The binder covers a mostly helical patch on a DUF4926 domain-containing protein from Rhodospirillales, where exposed valine, leucine and isoleucine side chains lie among charged ones. It is a nanobody, and its residues, like the target's, are numbered sequentially along the chain shown. All structures and binding changes here are computed predictions, not experimental observations.

Target sequence: MSRHELPPRDDANRRLGIAIGWDRPLNTYFVQVLDPTRDEEEPGFEILWKGTAFGEILSVDDAIALVAPWAEIPTDLRVLLILDRIRTA

Starting binder: QVQLVESGGGLVQPGGSLRLSCAASGFPISNYLMTWVRQAPGKGPEWIAVILASGKELRTDSTKGRFTISRDNAKNTLYLQMTSLKPEDTALYYCAKIDEEEPRYEYRGPGTQVTVSS

This is the structural model for those sequences.
């Protein structure tokens, strides 16, 4: 399982925890956008969490597009995610 | 027809240097993600360095900056400059095109052996 934490896109998103990666057991990319200023049980804590079912997201570009509204996308991210998926360990 | 032919390997003492070459034909390497991958006995393939279509280089952390990927687009040739070689670098080295839609290494050559020993 790989995980890349992403910087927020702008000041409005500065509080957010933003992550993207490859989940090998589930054979899917995953994306996560959380608001840690809210309690975990509170509406608005989980803004986005995709890639939680087997084979849900198989396109790296789809995964990046899902997280892009909140995060700055490093130029290397796409290639690093592709390499994470190829790696067997 | 796509071909990749690796060369430049050999036996070298610890601390030595080698330059690996990969002559490509049948496609322009400048259009694709190209990589050097090594396979040591009993281990899975390990990517060493990637060069993007833009020419930007990515390197794996495990080589600690000792290996540099480059290309000559006019010769359609990929290179790996290896320095400060260690016994743990002993492996069969392949160049490969990366399939970005179904991520995998696309090998087309026999690889070139690098052996680092006293």
């Amino acid at each position: 399982m790989s995980r890349h934490e992403l910087p927020p896109r702008d000041d409005a998103n500065r509080r957010l925890g933003i992550a993207i990666g490859w989940d090998r057991p589930l054979n899917t990319y995953f994306v996560q956008v959380l608001d840690p200023t809210r309690d975990e049980e509170e509406p608005g804590f989980e803004i986005l969490w995709k890639g939680t079912a087997f084979g849900e997201i198989l396109s790296v570009d789809d995964a990046i597009a899902l997280v892009a509204p909140w995060a700055e996308i490093p130029t290397d991210l796409r290639v690093l995610l592709i390499l994470d998926r190829i790696r067997t360990a | 027809q796509v071909q990749l032919v690796e060369s430049g390997g050999g036996l070298v003492q610890p601390g030595g240097s080698l330059r690996l070459s990969c002559a490509a034909s049948g496609f322009p390497i400048s259009n694709y993600l190209m990589t050097w991958v090594r396979q040591a006995p009993g281990k899975g393939p390990e990517w060493i360095a990637v060069i993007l279509a833009s020419g930007k280089e990515l390197r794996t952390d495990s080589t600690k900056g000792r290996f540099t990927i480059s290309r000559d687009n006019a010769k359609n040739t990929l290179y790996l400059q290896m320095t400060s070689l260690k016994p743990e670098d002993t492996a069969l080295y392949y160049c490969a095109k990366i399939d970005e839609e179904e991520p995998r290494y696309e090998y087309r050559g026999p690889g070139t052996q690098v052996t680092v020993s006293s």

At the start, the binder's L33, W47, V50, L52 and L58 cover the target's V79, L80 and L83, while its K56 meets the target's T75 and D76. In CDR3, E100, P103 and Y105 reach the target's R78, I82, R85 and I86. Each trial makes a change to the reference, meaning the best binder so far, and is compared with it.

Trial 1 is P103D, in CDR3, where the proline rests against the target's I82, R85 and I86. The binder is now predicted to bind far less readily. It cannot be placed reliably, so its contacts are unknown, but a carboxylate may be costly beside the isoleucines, even with an arginine nearby.

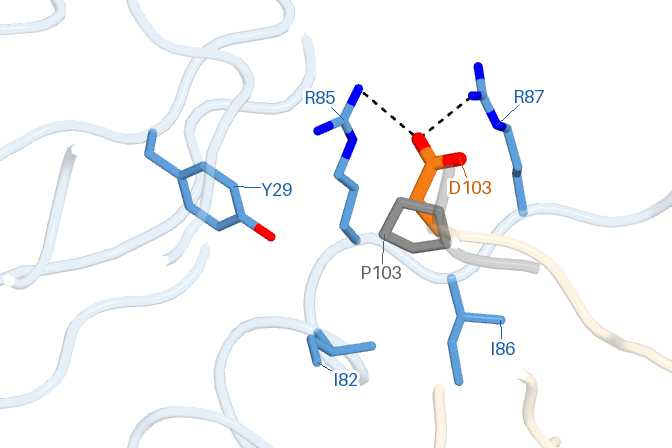
P103D beside target residues I82, R85 and I86, with the old side chain gray, the new one orange and the target's residues blue. Dashes in these pictures mark polar contacts in a single prediction; the discussion ignores those that don't recur across predictions.

Trial 2, E100Y, replaces a CDR3 glutamate that forms a salt bridge with the target's R78 and touches its I82. The change greatly weakens predicted binding. No dependable pose emerges, though losing the charge pair is a plausible cause.

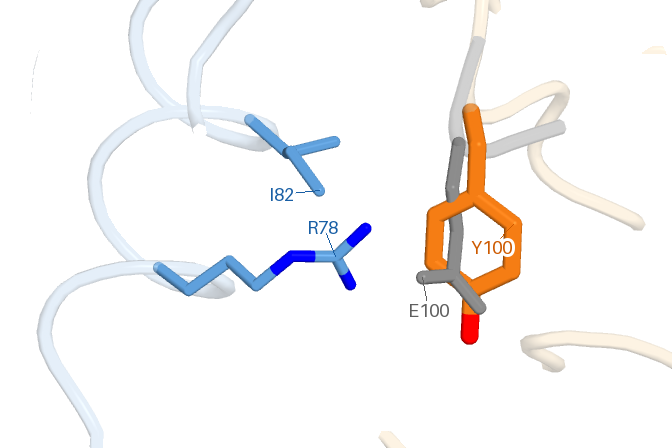
E100Y with target residues R78 and I82.

Trial 3 is I98W, at a CDR3 residue that only grazes the target's I82, L83 and I86. Binding drops sharply, per the model. The variant's placement is uncertain; the large indole may not fit the space available to isoleucine.

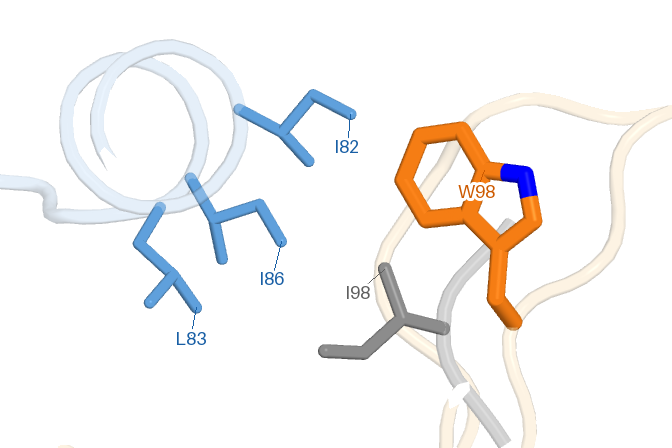
I98W, laid onto the reference's pose, with target residues I82, L83 and I86.

Trial 4, R104L, changes a CDR3 arginine that just brushes the target's I86. With leucine, the binder is expected to bind less readily. There is no trustworthy pose, and the arginine's faint contact does not explain the loss.

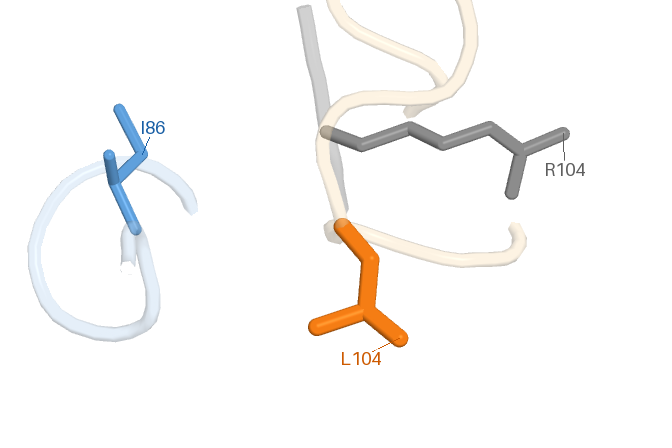
R104L near the target's I86.

Trial 5 is P103A, at the proline lying against the target's I82, R85 and I86. This strengthens predicted binding and becomes the reference. Alanine keeps only the R85 contact, while the binder's I98 settles against the target's I86 and the binder's L58 leaves the target's L80. Removing proline's backbone constraint may let CDR3 sit more comfortably.

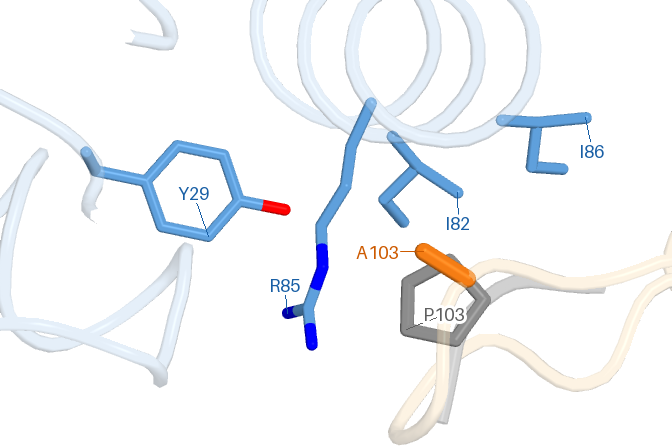
P103A with target residues Y29, I82, R85 and I86.

Trial 6, I98L, alters the isoleucine that now leans on the target's I86. Modelled binding drops. Leucine reaches the target's L83 as well as I86, so lost contact is not the explanation. Isoleucine's branching close to the backbone may suit the loop better.

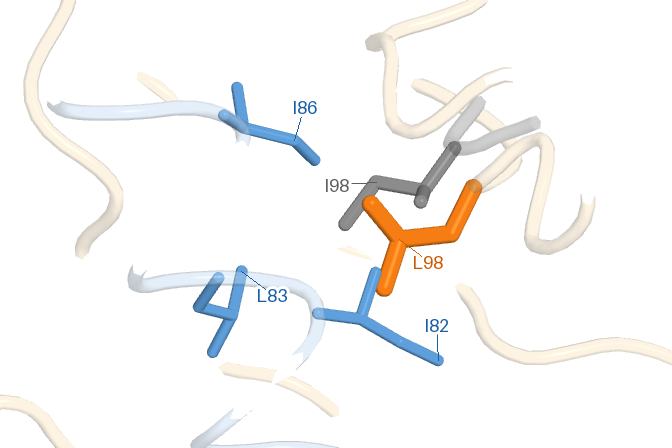
I98L with target residues I82, L83 and I86.

Trial 7 is K56R, in CDR2, where the lysine of the current reference only skims the target's T75 and D76. The binder is now predicted to bind more readily, and the change joins P103A in the reference. Arginine lies against T75 and forms a salt bridge with D76, which its longer reach and broad guanidinium group probably make easier.

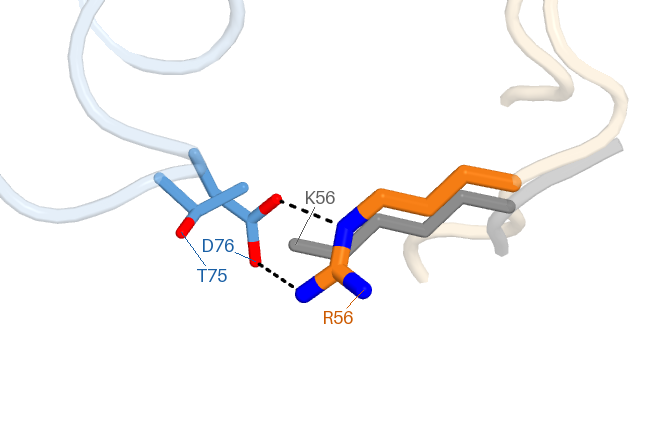
K56R with target residues T75 and D76.

Trial 8, A103P, puts proline back where alanine touches the target's R85. This weakens computed binding. Proline regains the target's I82 and I86, and the binder's L58 returns to the target's L80, but the binder's I98 loses its hold on I86. The result mirrors trial 5 and supports the idea that proline holds the loop in a less suitable shape.

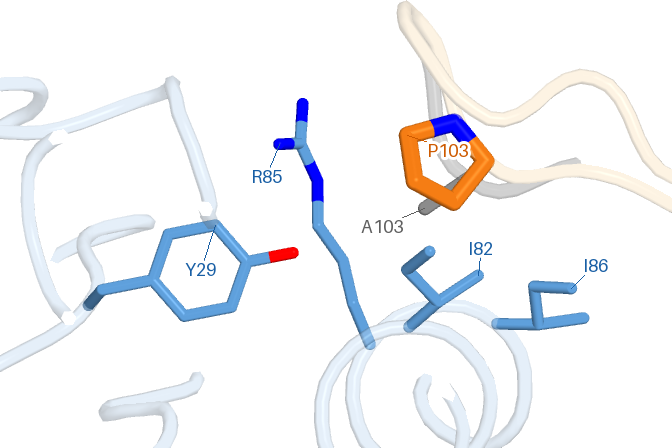
A103P with target residues Y29, I82, R85 and I86.

Trial 9 is Y105W, at the CDR3 tyrosine resting on the target's I86. Binding falls, according to the model. Tryptophan also rests on I86, so the contacts leave the difference unexplained.

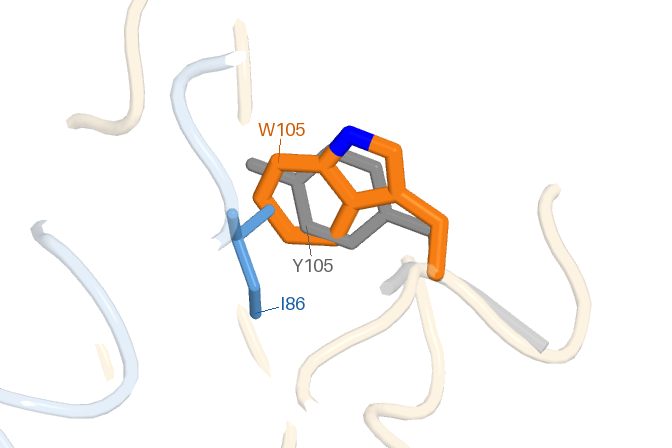
Y105W beside the target's I86.

Trial 10 repeats I98L, now with R56 in the binder and the isoleucine still against the target's I86. The variant is expected to bind far less readily. Leucine touches the target's I82 and I86, and the binder's L58 picks up the target's L80. Side-chain shape again seems to matter, though these contacts do not show why the penalty is larger here.

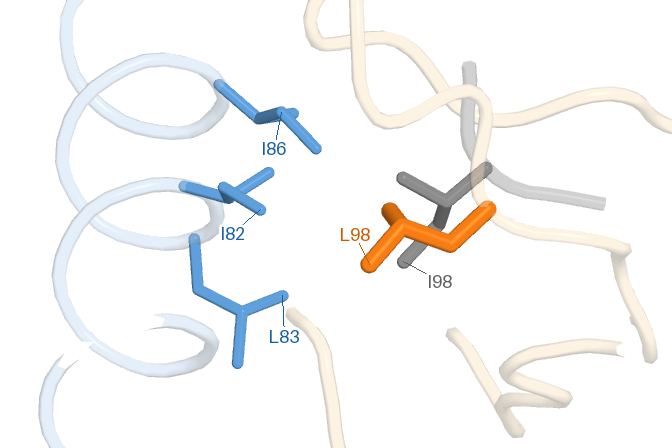
I98L in the binder carrying R56, with target residues I82, L83 and I86.

Trial 11, Y105N, swaps the ring that covers the target's I86 for a short amide. The swap weakens predicted binding. Asparagine hardly reaches I86, which probably costs hydrophobic contact. Since tryptophan also falls short, tyrosine's size and shape appear to fit best of those tried.

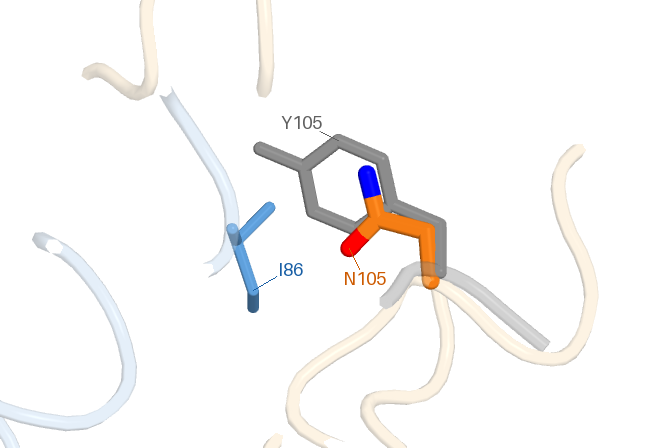
Y105N beside the target's I86.

Trial 12 is R56H, at the arginine that touches the target's T75 and pairs with its D76. Modelled binding holds about steady, and the reference keeps arginine. Histidine forms a hydrogen bond to D76, and the binder's L58 gains the target's L80. A well-placed polar contact with D76 may thus serve about as well as a full charge pair.

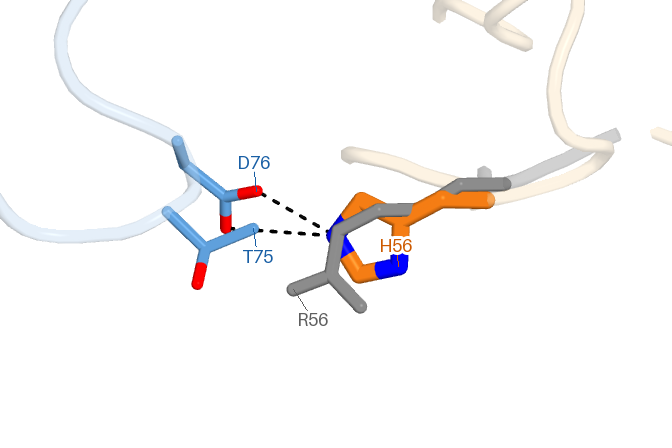
R56H with target residues T75 and D76.

Trial 13, A103Y, puts a large ring where alanine meets the target's R85. The binder is predicted to bind much as before, so alanine stays. Tyrosine contacts the target's Y29, V60, I82 and R85 and hydrogen-bonds to the V60 backbone. Elsewhere, the binder's L58 and Y105 gain the target's L80 and L83, respectively, while its I98 loses the target's I86. There is evidently room at this position, which suggests that bulk is not proline's drawback, yet the wider footprint brings no clear advantage.

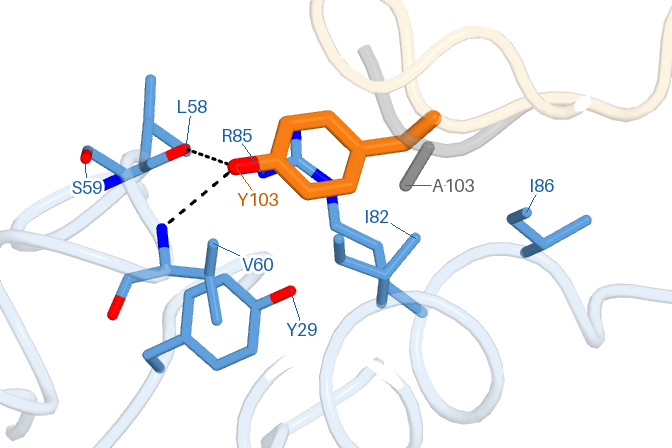
A103Y with target residues including Y29, V60, I82 and R85.

Trial 14 is L52Y, in CDR2, where leucine sits against the target's V79. The change strengthens predicted binding and is carried into the reference. Tyrosine keeps the V79 contact and adds a hydrogen bond to the target's D76. The binder's W47 and L58 now reach the target's L80 and its V50 reaches V79, although its I98 loses the target's I86. A ring tipped with a hydroxyl likely suits this border between nonpolar and acidic surface, and the closer fit of its neighbors may help.

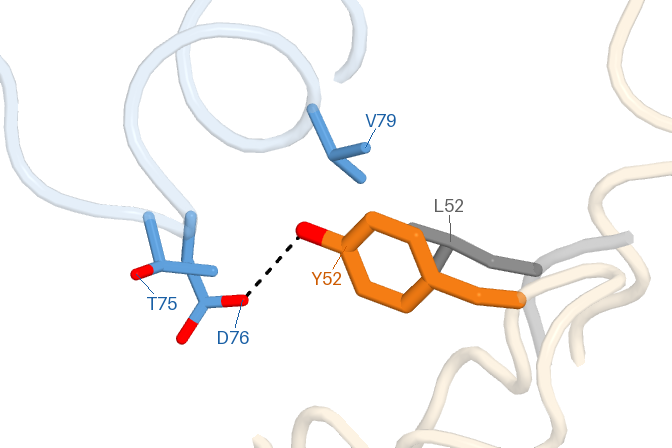
L52Y with target residues T75, D76 and V79.

Trial 15, L58R, replaces a CDR2 leucine nestled against the target's D76, V79 and L80. Computed binding drops steeply. Arginine forms a salt bridge with D76 but gives up V79 and L80. Further pairing with an aspartate already engaged by the binder's Y52 and R56 probably cannot repay the lost hydrophobic contact.

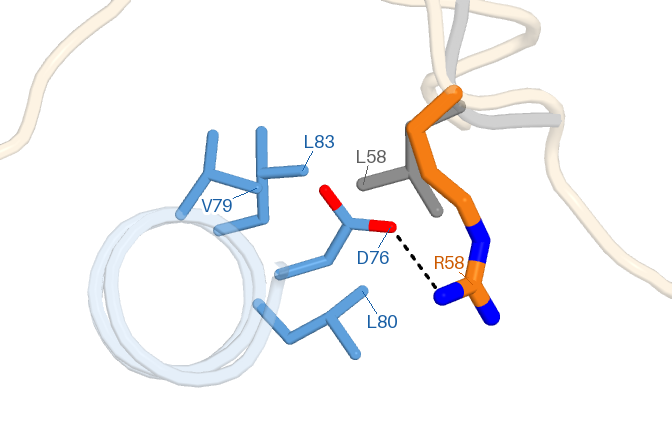
L58R with target residues D76, V79, L80 and L83.

Trial 16 is Y52R, at the tyrosine that hydrogen-bonds to the target's D76 and covers its V79. The binder is now expected to bind less readily. Arginine still touches V79 and forms a salt bridge with D76, and the binder's I98 regains the target's I86, so the contacts show no obvious loss. A flexible, charged chain may cover valine less well than a rigid ring does.

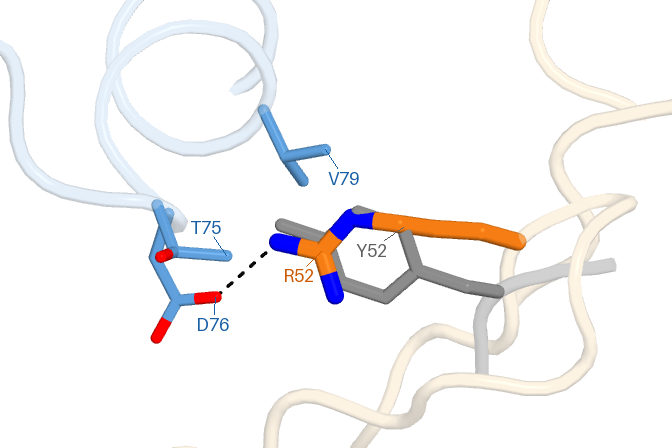
Y52R with target residues T75, D76 and V79.

Trial 17, E100F, changes the glutamate that pairs with the target's R78 and touches its I82. This weakens predicted binding by a wide margin. Phenylalanine lies against the target's R78, V79 and I82, while the binder's Y105 gains the target's L83 and its V50 loses V79. Together with E100Y, this suggests that an aromatic ring cannot stand in for the salt bridge.

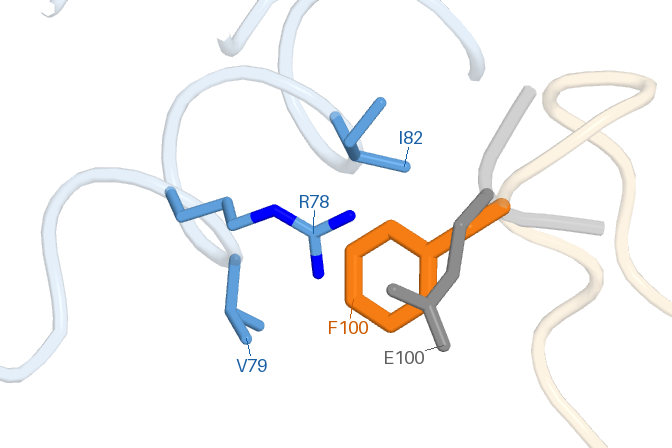
E100F with target residues R78, V79 and I82.

The best design of the series is L52Y/K56R/P103A, which has a confidently modelled interface and is predicted to bind far better than the start.

Final binder: QVQLVESGGGLVQPGGSLRLSCAASGFPISNYLMTWVRQAPGKGPEWIAVIYASGRELRTDSTKGRFTISRDNAKNTLYLQMTSLKPEDTALYYCAKIDEEEARYEYRGPGTQVTVSS

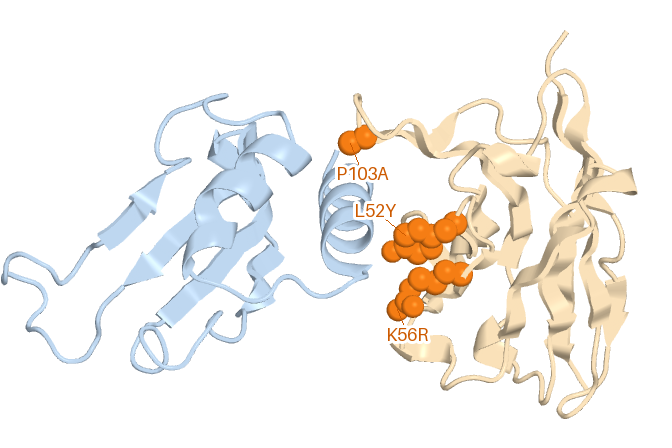
The whole final complex, with the target pale blue, the binder pale orange and the side chains changed by L52Y/K56R/P103A as orange spheres.

The predictions favor a binder that covers the target's V79, L80 and L83 with hydrophobic side chains and meets the nearby charges with polar partners. The binder's L33, W47, V50 and L58 supply that cover, though only L58 is varied here. The target's D76 is best served by tyrosine at binder position 52, which also covers the target's V79, and by arginine or, about equally, histidine at 56. The target's R78 calls for glutamate at binder position 100. Elsewhere in CDR3, the predictions prefer isoleucine at 98, arginine at 104 and tyrosine at 105, the last resting on the target's I86, while 103 takes alanine or tyrosine alike.

In the binder, they disfavor arginine at 52 or 58, leucine or tryptophan at 98, an aromatic ring at 100, proline or aspartate at 103, leucine at 104, and tryptophan or asparagine at 105. Touching more of the target does not by itself improve predicted binding, and neither does a new salt bridge that comes at the expense of hydrophobic cover.